The site on this target, a T9SS type A sorting domain-containing protein from Chryseobacterium, posed a mixed chemical problem. Its strands carried lysines and an arginine close to tyrosines and aliphatic side chains, so a binder had to accommodate positive charge while covering the nonpolar surface beside it.

Target sequence: MPPGEANQEKATFNVFPNPVAKGNTLYFNRAQGYELYDMSGKLTKKEKNALTIPTSELSSGIYVMKTTDGYTKRIIVK

Starting nanobody: EVQLLESGGGLVQPGGSLRLSCAASGRTGIFNSMAWFRQAPGKERELVSEISIRANIDYADSVKGRFTISRDNSKNTLYLQMNSLKPEDTAVYYCNALDFGRGALFEYWGQGTLVTVSS

Backbone model:
Amino acid sequence: MPPGEANQEKATFNVFPNPVAKGNTLYFNRAQGYELYDMSGKLTKKEKNALTIPTSELSSGIYVMKTTDGYTKRIIVK
Amino acid sequence: EVQLLESGGGLVQPGGSLRLSCAASGRTGIFNSMAWFRQAPGKERELVSEISIRANIDYADSVKGRFTISRDNSKNTLYLQMNSLKPEDTAVYYCNALDFGRGALFEYWGQGTLVTVSS
């Protein structure tokens, strides 16, 4: 059996709602550092540790999020 | 140089099936993420499905239960099995791959393969 710190199953990282209506807030299922890129590769947001991403300053479109623990996910802002 | 080459598009009747392939060359490892996008005439390009290095798989609501994304890492090839095809699935389908290095996102696109669903 794993040591006590391995008692939790590794949960799939999730961000919701996705798609998100512009102006609404994205929520993580656990705190993460992240970088958010637009589809041209430009970094648009970066936070060291967050539970949410506000979208009011983002243009509608598709973004790529990379988390500090290595998840990559495309985010759709409507 | 990384190149992505799609194949498997064609003309199919409603209810039919197609399997798309995307062969990647110019890279010895696996990409952080790969995806299928599609663009119908007069519409914005949309994400159809994605698969990441950590095996996160996601689908657009319009294709859930009908399409299956997978990849074969030994061949560096991405697949999209498309079943129960509908006329609204008609589009050019693009392969997309993402890598990260030196604090930057690297993004690669294929040239696309046309899928037409028509009676």

Numbering is sequential along each chain, not by an antibody scheme. All structures and outcomes here were computed, and none was checked by experiment.

In the starting model, the nanobody's Ser33, Glu50 and Asn96 made polar contacts with target Arg74, and its Asp58 paired with target Lys73. From CDR3, Leu98, Phe100 and Leu105 covered the area around target Val64 and Tyr37. Every substitution was made in the nanobody, and each variant was compared with the parent sequence, meaning the best design up to that point.

## Variant 1: position 33

With tryptophan in place of Ser33 in CDR1, the variant scored far below the parent sequence. Serine had rested against target Thr72 and hydrogen-bonded to Arg74. The variant could not be placed reliably on the target, possibly because an indole was too large for that space.

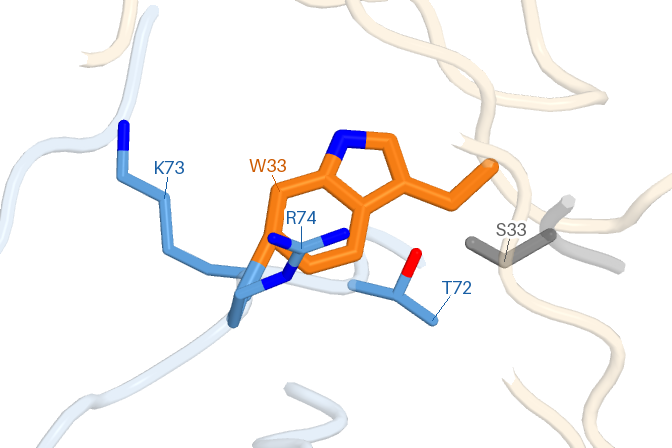
Tryptophan in place of Ser33 near target Thr72, Lys73 and Arg74, with the old side chain gray, the new one orange and target residues blue. Each close-up shows one of several predicted models, with close polar atoms joined by dashes; a bond that most other predictions lack is treated as absent in the text.

## Variant 2: positions 33, 54, 56 and 98

Threonine in place of Ser33, leucine in place of both Arg54 and Asn56, and phenylalanine in place of Leu98 scored below the parent sequence. The original residues had lined the target from Asp69 to Arg74 and reached Val64. No dependable complex emerged, and the four effects could not be separated.

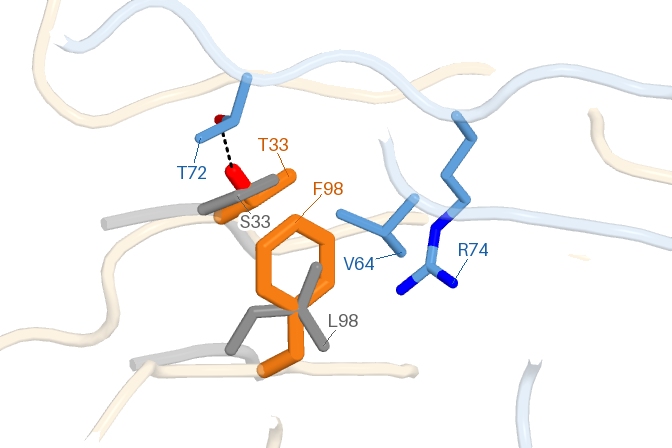
Phenylalanine at 98 and threonine at 33, with target Val64, Thr72 and Arg74.

## Variant 3: positions 50, 96, 98 and 100

This variant had aspartate in place of Glu50, phenylalanine in place of Asn96, isoleucine in place of Leu98 and methionine in place of Phe100. It scored far below the parent sequence, and its binding geometry was uncertain. Shortening the acid and removing the amide may have deprived target Arg74 of two polar partners, though the CDR3 packing residues changed too.

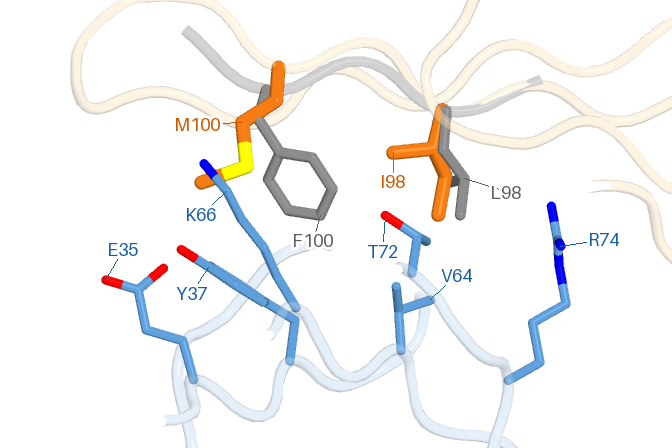
Methionine at 100 and isoleucine at 98, overlaid on the earlier pose near target Tyr37, Val64 and Lys66.

## Variant 4: positions 54 and 56

Proline in place of Arg54 and leucine in place of Asn56, both in CDR2, scored above the parent sequence and were carried forward. Arginine had hydrogen-bonded to the backbone of target Asp69 but sat near the like charge of Lys10. Proline dropped both interactions and kept contact with target Tyr71, while leucine extended from Tyr71 to Phe13 and Lys73. The nanobody's Ile53 also gained a backbone-to-backbone hydrogen bond with target Thr72. Reduced repulsion and broader packing could both have contributed.

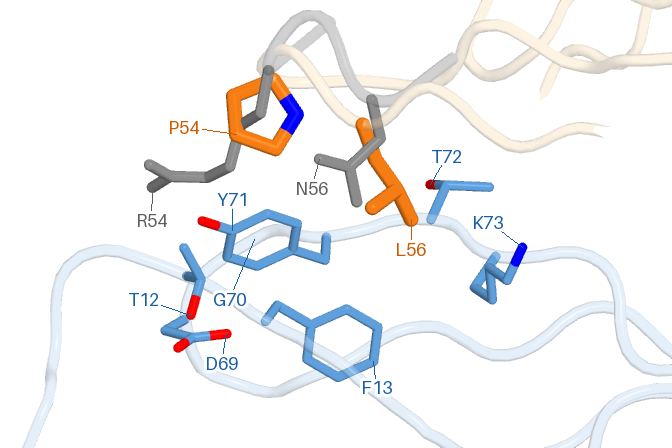
Leucine at 56 and proline at 54, with target Phe13, Asp69, Tyr71 and Lys73.

## Variant 5: position 107

Valine in place of Glu107 in CDR3 scored above the parent sequence and was retained. Both residues lay against target Met39, and the nanobody's Leu105 regained a contact with target Tyr37. A nonpolar side chain probably suited the methionine better than a carboxylate, which is costly to shield from water.

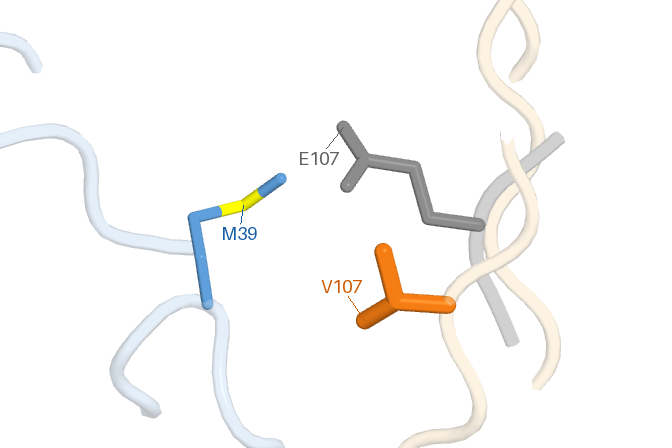
Valine in place of Glu107, beside target Met39.

## Variant 6: positions 52, 53, 56 and 107

With histidine in place of Ser52, threonine in place of Ile53, and tyrosine in place of both Leu56 and Val107, the design scored far below the parent sequence. The nanobody shifted on the target. Histidine hydrogen-bonded to the backbone of target Thr72, but position 53 lost its own bond there, and Tyr56 only grazed the surface that leucine had covered. Tyr107 still met target Met39, suggesting that the trouble lay in CDR2.

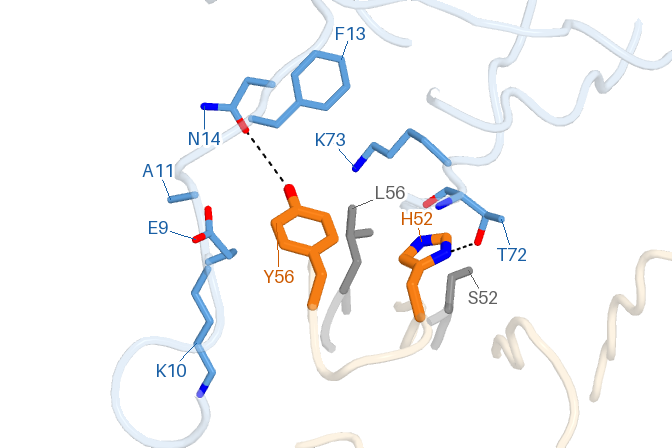
Tyrosine at 56 and histidine at 52, with target Lys10, Phe13, Thr72 and Lys73.

## Variant 7: positions 35, 50, 52 and 100

Glutamate in place of Ala35, aspartate in place of Glu50, histidine in place of Ser52 and tryptophan in place of Phe100 together scored far below the parent sequence. No trustworthy pose was found. Alanine had sat directly against target Arg74, and Glu50 had bridged Lys73 and Arg74. Crowding or lost reach may have outweighed the added negative charge.

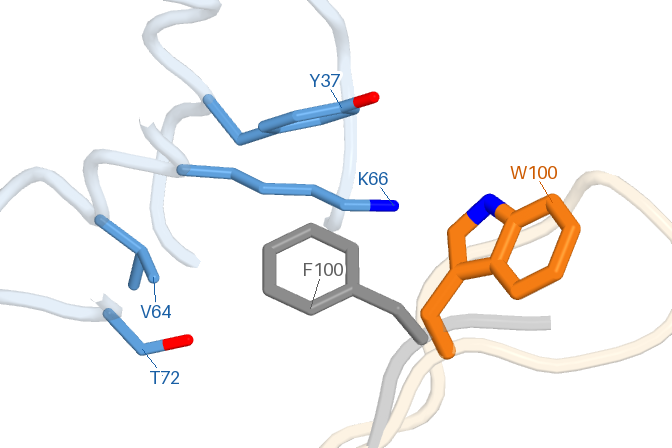
Tryptophan at 100, overlaid on the earlier pose near target Tyr37, Val64 and Lys66.

## Variant 8: position 52

The variant with leucine in place of Ser52 scored far below the parent sequence. Leucine kept serine's contact with target Thr72 and added Lys73, but the nanobody lost the Ile53 backbone bond, Leu56's contact with target Phe13 and Leu47's with target Ile76. A bulky nonpolar group here appeared to disturb the fit of its neighbors.

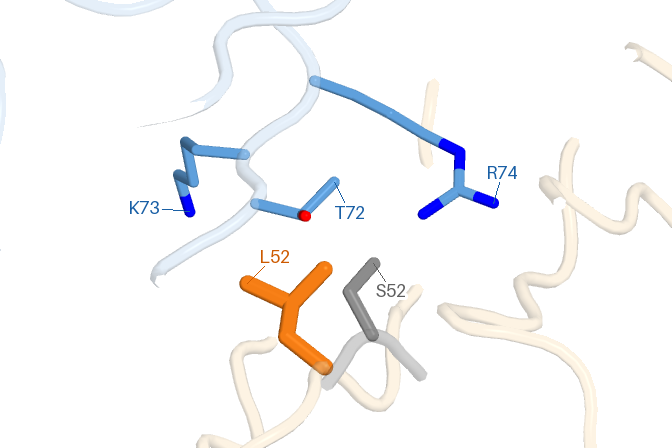
Leucine in place of Ser52, with target Thr72, Lys73 and Arg74.

## Variant 9: positions 56, 98, 100 and 104

Glutamine in place of Leu56, valine in place of Leu98, isoleucine in place of Phe100 and arginine in place of Ala104 scored above the parent sequence, and all four were kept. Gln56 held only target Tyr71, Val98 preserved contact with target Val64 and Arg74, and Ile100 gave up Val64 while keeping Tyr37 and Lys66. Arg104 merely brushed the target.

New hydrogen bonds appeared elsewhere, from Asn32 to target Thr72, from the Ser33 backbone to target Arg74, and between the backbones of Leu105 and target Gly41. Smaller CDR3 side chains may have let the loops settle closer, although no substitution was isolated.

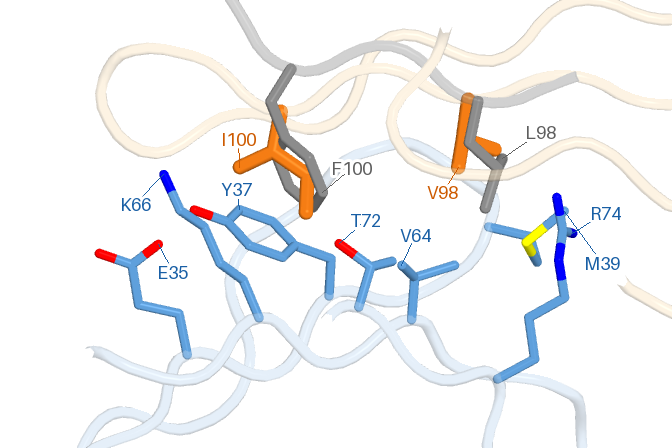
Isoleucine at 100 and valine at 98, with target Tyr37, Val64, Lys66 and Arg74.

## Variant 10: position 106

Tyrosine in place of Phe106 in CDR3 scored about level with the parent sequence and was not adopted. Neither ring made a lasting contact with the target, so the added hydroxyl apparently had little to act on.

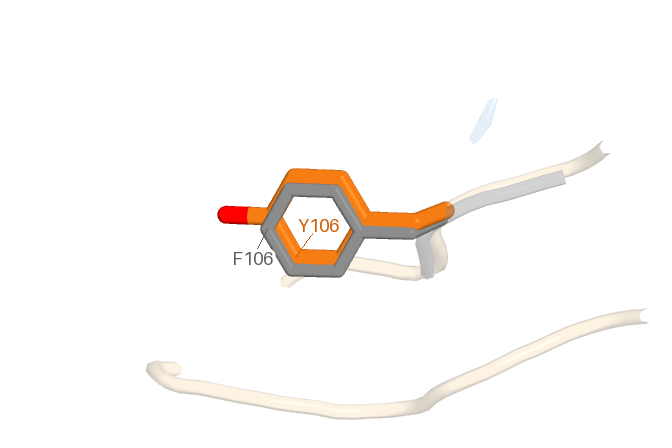
Tyrosine in place of Phe106, with no target residue near enough to be drawn.

## Variant 11: position 98

With tyrosine in place of Val98, the design scored far below the parent sequence. Tyrosine kept target Val64 and Arg74 and added a hydrogen bond to Thr72. However, the nanobody's Asn32 lost its hold on that threonine, and the Ser33 backbone lost its bond to target Arg74. The ring probably displaced CDR1, costing more than the new contacts returned.

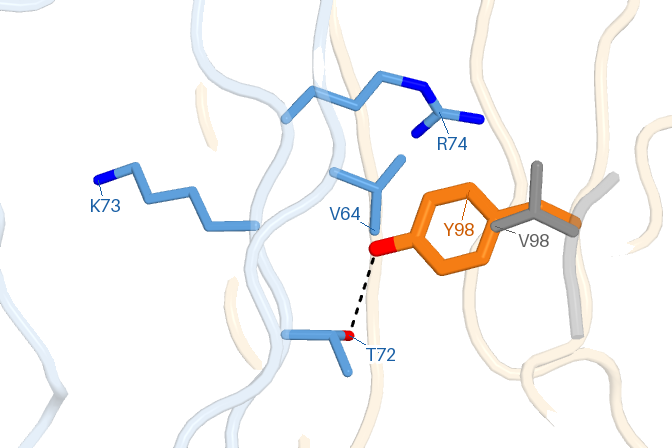
Tyrosine in place of Val98, with target Val64, Thr72 and Arg74.

## Variant 12: positions 33, 53, 54 and 107

Aspartate in place of Ser33, lysine in place of both Ile53 and Pro54, and serine in place of Val107 scored below the parent sequence. Aspartate formed a salt bridge with target Arg74, and Lys54 lay against target Gly70 and Tyr71. Position 53 lost its backbone bond, however, and Ser107 scarcely reached target Met39. Thinner packing and extra lysines near a basic surface may have offset the new ion pair.

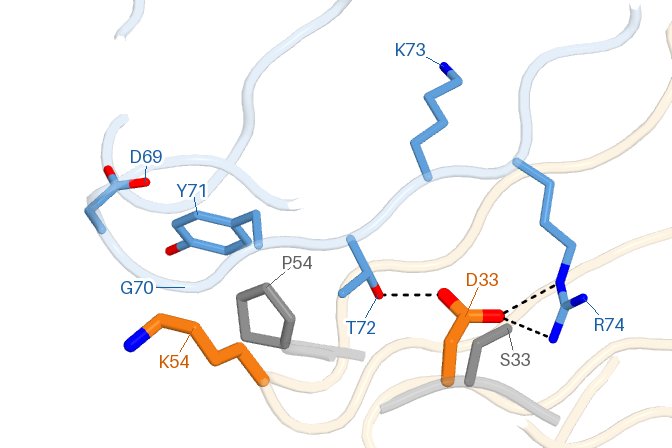
Aspartate at 33 and lysine at 54, with target Gly70, Tyr71, Thr72 and Arg74.

## Variant 13: positions 52 and 103

Combining lysine in place of Ser52 with alanine in place of Gly103 gave a variant that scored far below the parent sequence. It had no well-defined pose. Lysine would have brought bulk and positive charge near target Lys73, while alanine could have restricted CDR3 where glycine had skimmed target Tyr37 and Leu43.

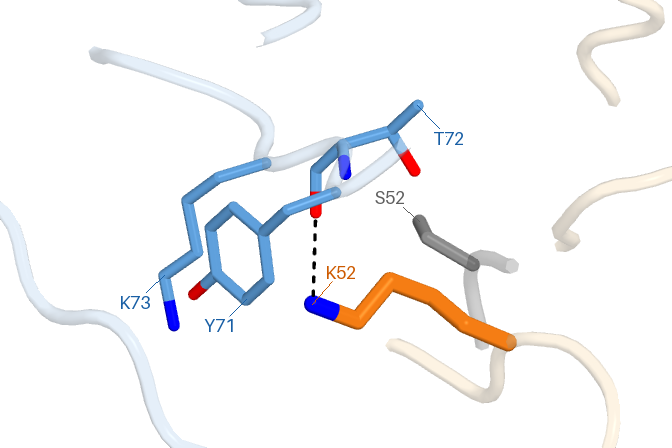
Lysine in place of Ser52, with target Tyr71, Thr72 and Lys73.

## Variant 14: positions 32, 96, 103 and 105

This design carried serine in place of both Asn32 and Asn96, asparagine in place of Gly103 and isoleucine in place of Leu105. It scored far below the parent sequence. Ser96 still bonded to target Arg74, but Ser32 lost the hydrogen bond to target Thr72, and Ile105 kept leucine's packing without the backbone bond to target Gly41. The nanobody's Ala35 and Leu47 also came off Arg74, suggesting a poorer enclosure despite an added salt bridge from Glu50.

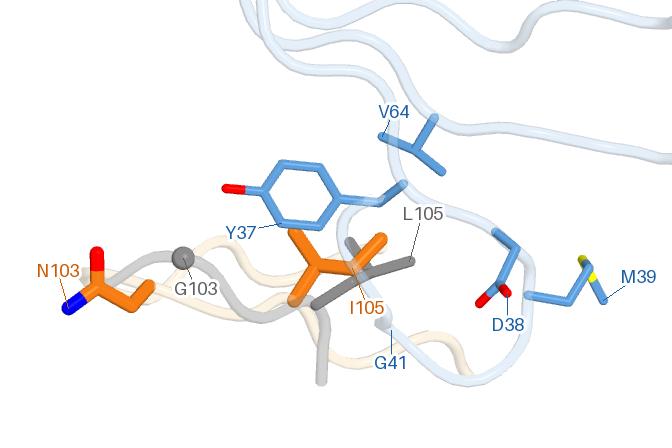
Isoleucine at 105 and asparagine at 103, with target Tyr37, Gly41 and Val64.

## Variant 15: positions 33, 96, 103 and 104

Threonine in place of Ser33, isoleucine in place of Asn96, leucine in place of Gly103 and lysine in place of Arg104 scored far below the parent sequence. The complex could not be modelled with confidence. Ser33 and Asn96 had both hydrogen-bonded to target Arg74, which an isoleucine side chain cannot do, but the other changes may also have mattered.

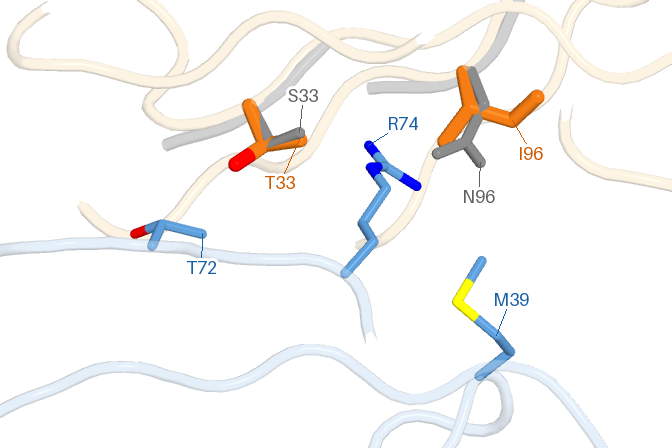
Threonine at 33 and isoleucine at 96, overlaid on the earlier pose near target Met39, Thr72 and Arg74.

## Variant 16: positions 32, 33, 103 and 105

With serine in place of Asn32, isoleucine in place of Ser33, arginine in place of Gly103 and valine in place of Leu105, the variant scored far below the parent sequence. Its placement was unresolved. The changes may have weakened both CDR1's polar contacts with target Thr72 and Arg74 and CDR3's cover of target Tyr37 and Val64.

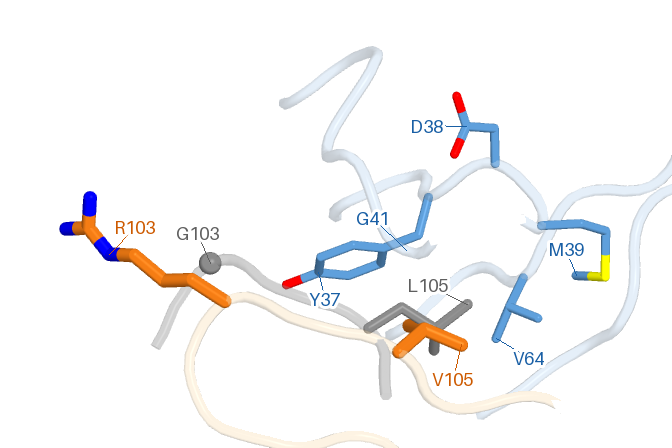
Valine at 105 and arginine at 103, with target Tyr37, Gly41 and Val64.

## Variant 17: positions 32, 50, 52 and 96

Lysine in place of Asn32, tyrosine in place of Glu50, glycine in place of Ser52 and glutamine in place of Asn96 scored far below the parent sequence. No credible pose resulted. All four original residues had contacted the target's Thr72 to Arg74 stretch, and removing an acid while adding a base plausibly worsened the charge match.

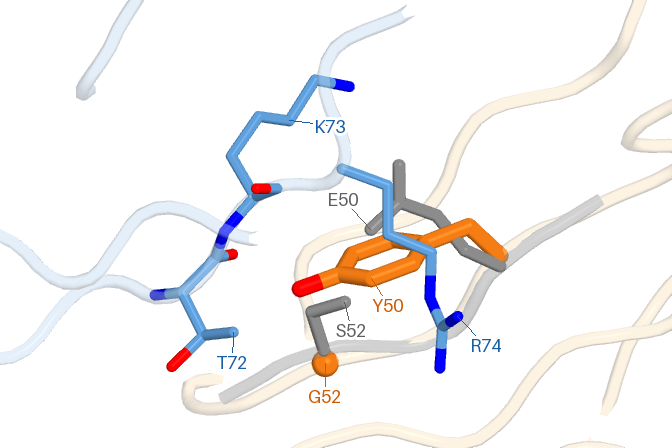
Tyrosine at 50 and glycine at 52, overlaid on the earlier pose near target Thr72, Lys73 and Arg74.

## Variant 18: positions 52, 55, 57 and 99

Aspartate in place of Ser52, glycine in place of Ala55, threonine in place of Ile57 and arginine in place of Asp99 scored above the parent sequence and were kept. Only position 52 contacted the target steadily, and aspartate added a hydrogen bond to the Thr72 backbone. The nanobody's Phe37 gained packing on target Arg74 and its Glu50 on target Lys73, while Asn32 and Ile53 lost their bonds to Thr72. A short acid may have suited this basic strand, but indirect effects of the other three substitutions remained possible.

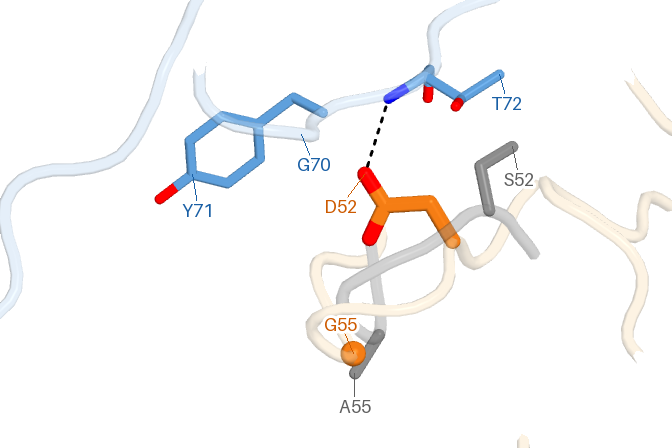
Aspartate at 52 and glycine at 55, with target Gly70, Tyr71 and Thr72.

## The resulting design

Variant 18 was the best overall. It combined the substitutions retained from variants 4, 5, 9 and 18, scored far above the starting nanobody and had a confidently predicted interface.

Final sequence: EVQLLESGGGLVQPGGSLRLSCAASGRTGIFNSMAWFRQAPGKERELVSEIDIPGQTDYADSVKGRFTISRDNSKNTLYLQMNSLKPEDTAVYYCNAVRIGRGRLFVYWGQGTLVTVSS

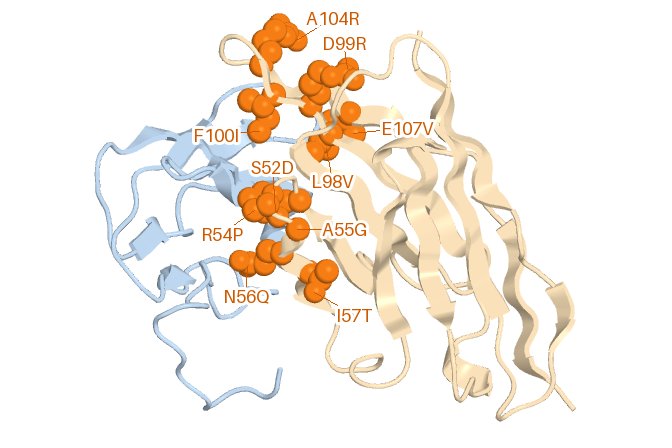
The final complex, with the target pale blue, the nanobody pale orange and side chains that differ from the start as orange spheres.

## What the predictions favored

The predictions favored a fitted, partly polar enclosure for target Arg74. The nanobody's Ser33, Glu50 and Asn96 supplied hydrogen bonds and countercharge, with Ala35, Phe37 and Leu47 as walls. Every variant that altered 33, 50 or 96 scored below its parent, though only tryptophan at 33 was tried alone.

Along target Tyr71 to Lys73, the favored nanobody residues were a short polar side chain at 52 (serine or aspartate), proline at 54, leucine or glutamine at 56, and Asp58 as a partner for Lys73. The target's nonpolar patch was best matched by modest aliphatic side chains: Val98 on Val64, Ile100 on Tyr37 and Lys66, Leu105 on Tyr37 and Val64, and Val107 on Met39.

The clearest things to avoid in the nanobody were large rings at 33 or 98 and leucine at 52. Evidence from combined substitutions also argued, less firmly, against replacing Gly103 or adding lysines to CDR2. On this target, an added contact was not predicted to help when it came at the expense of the neighboring loops' fit.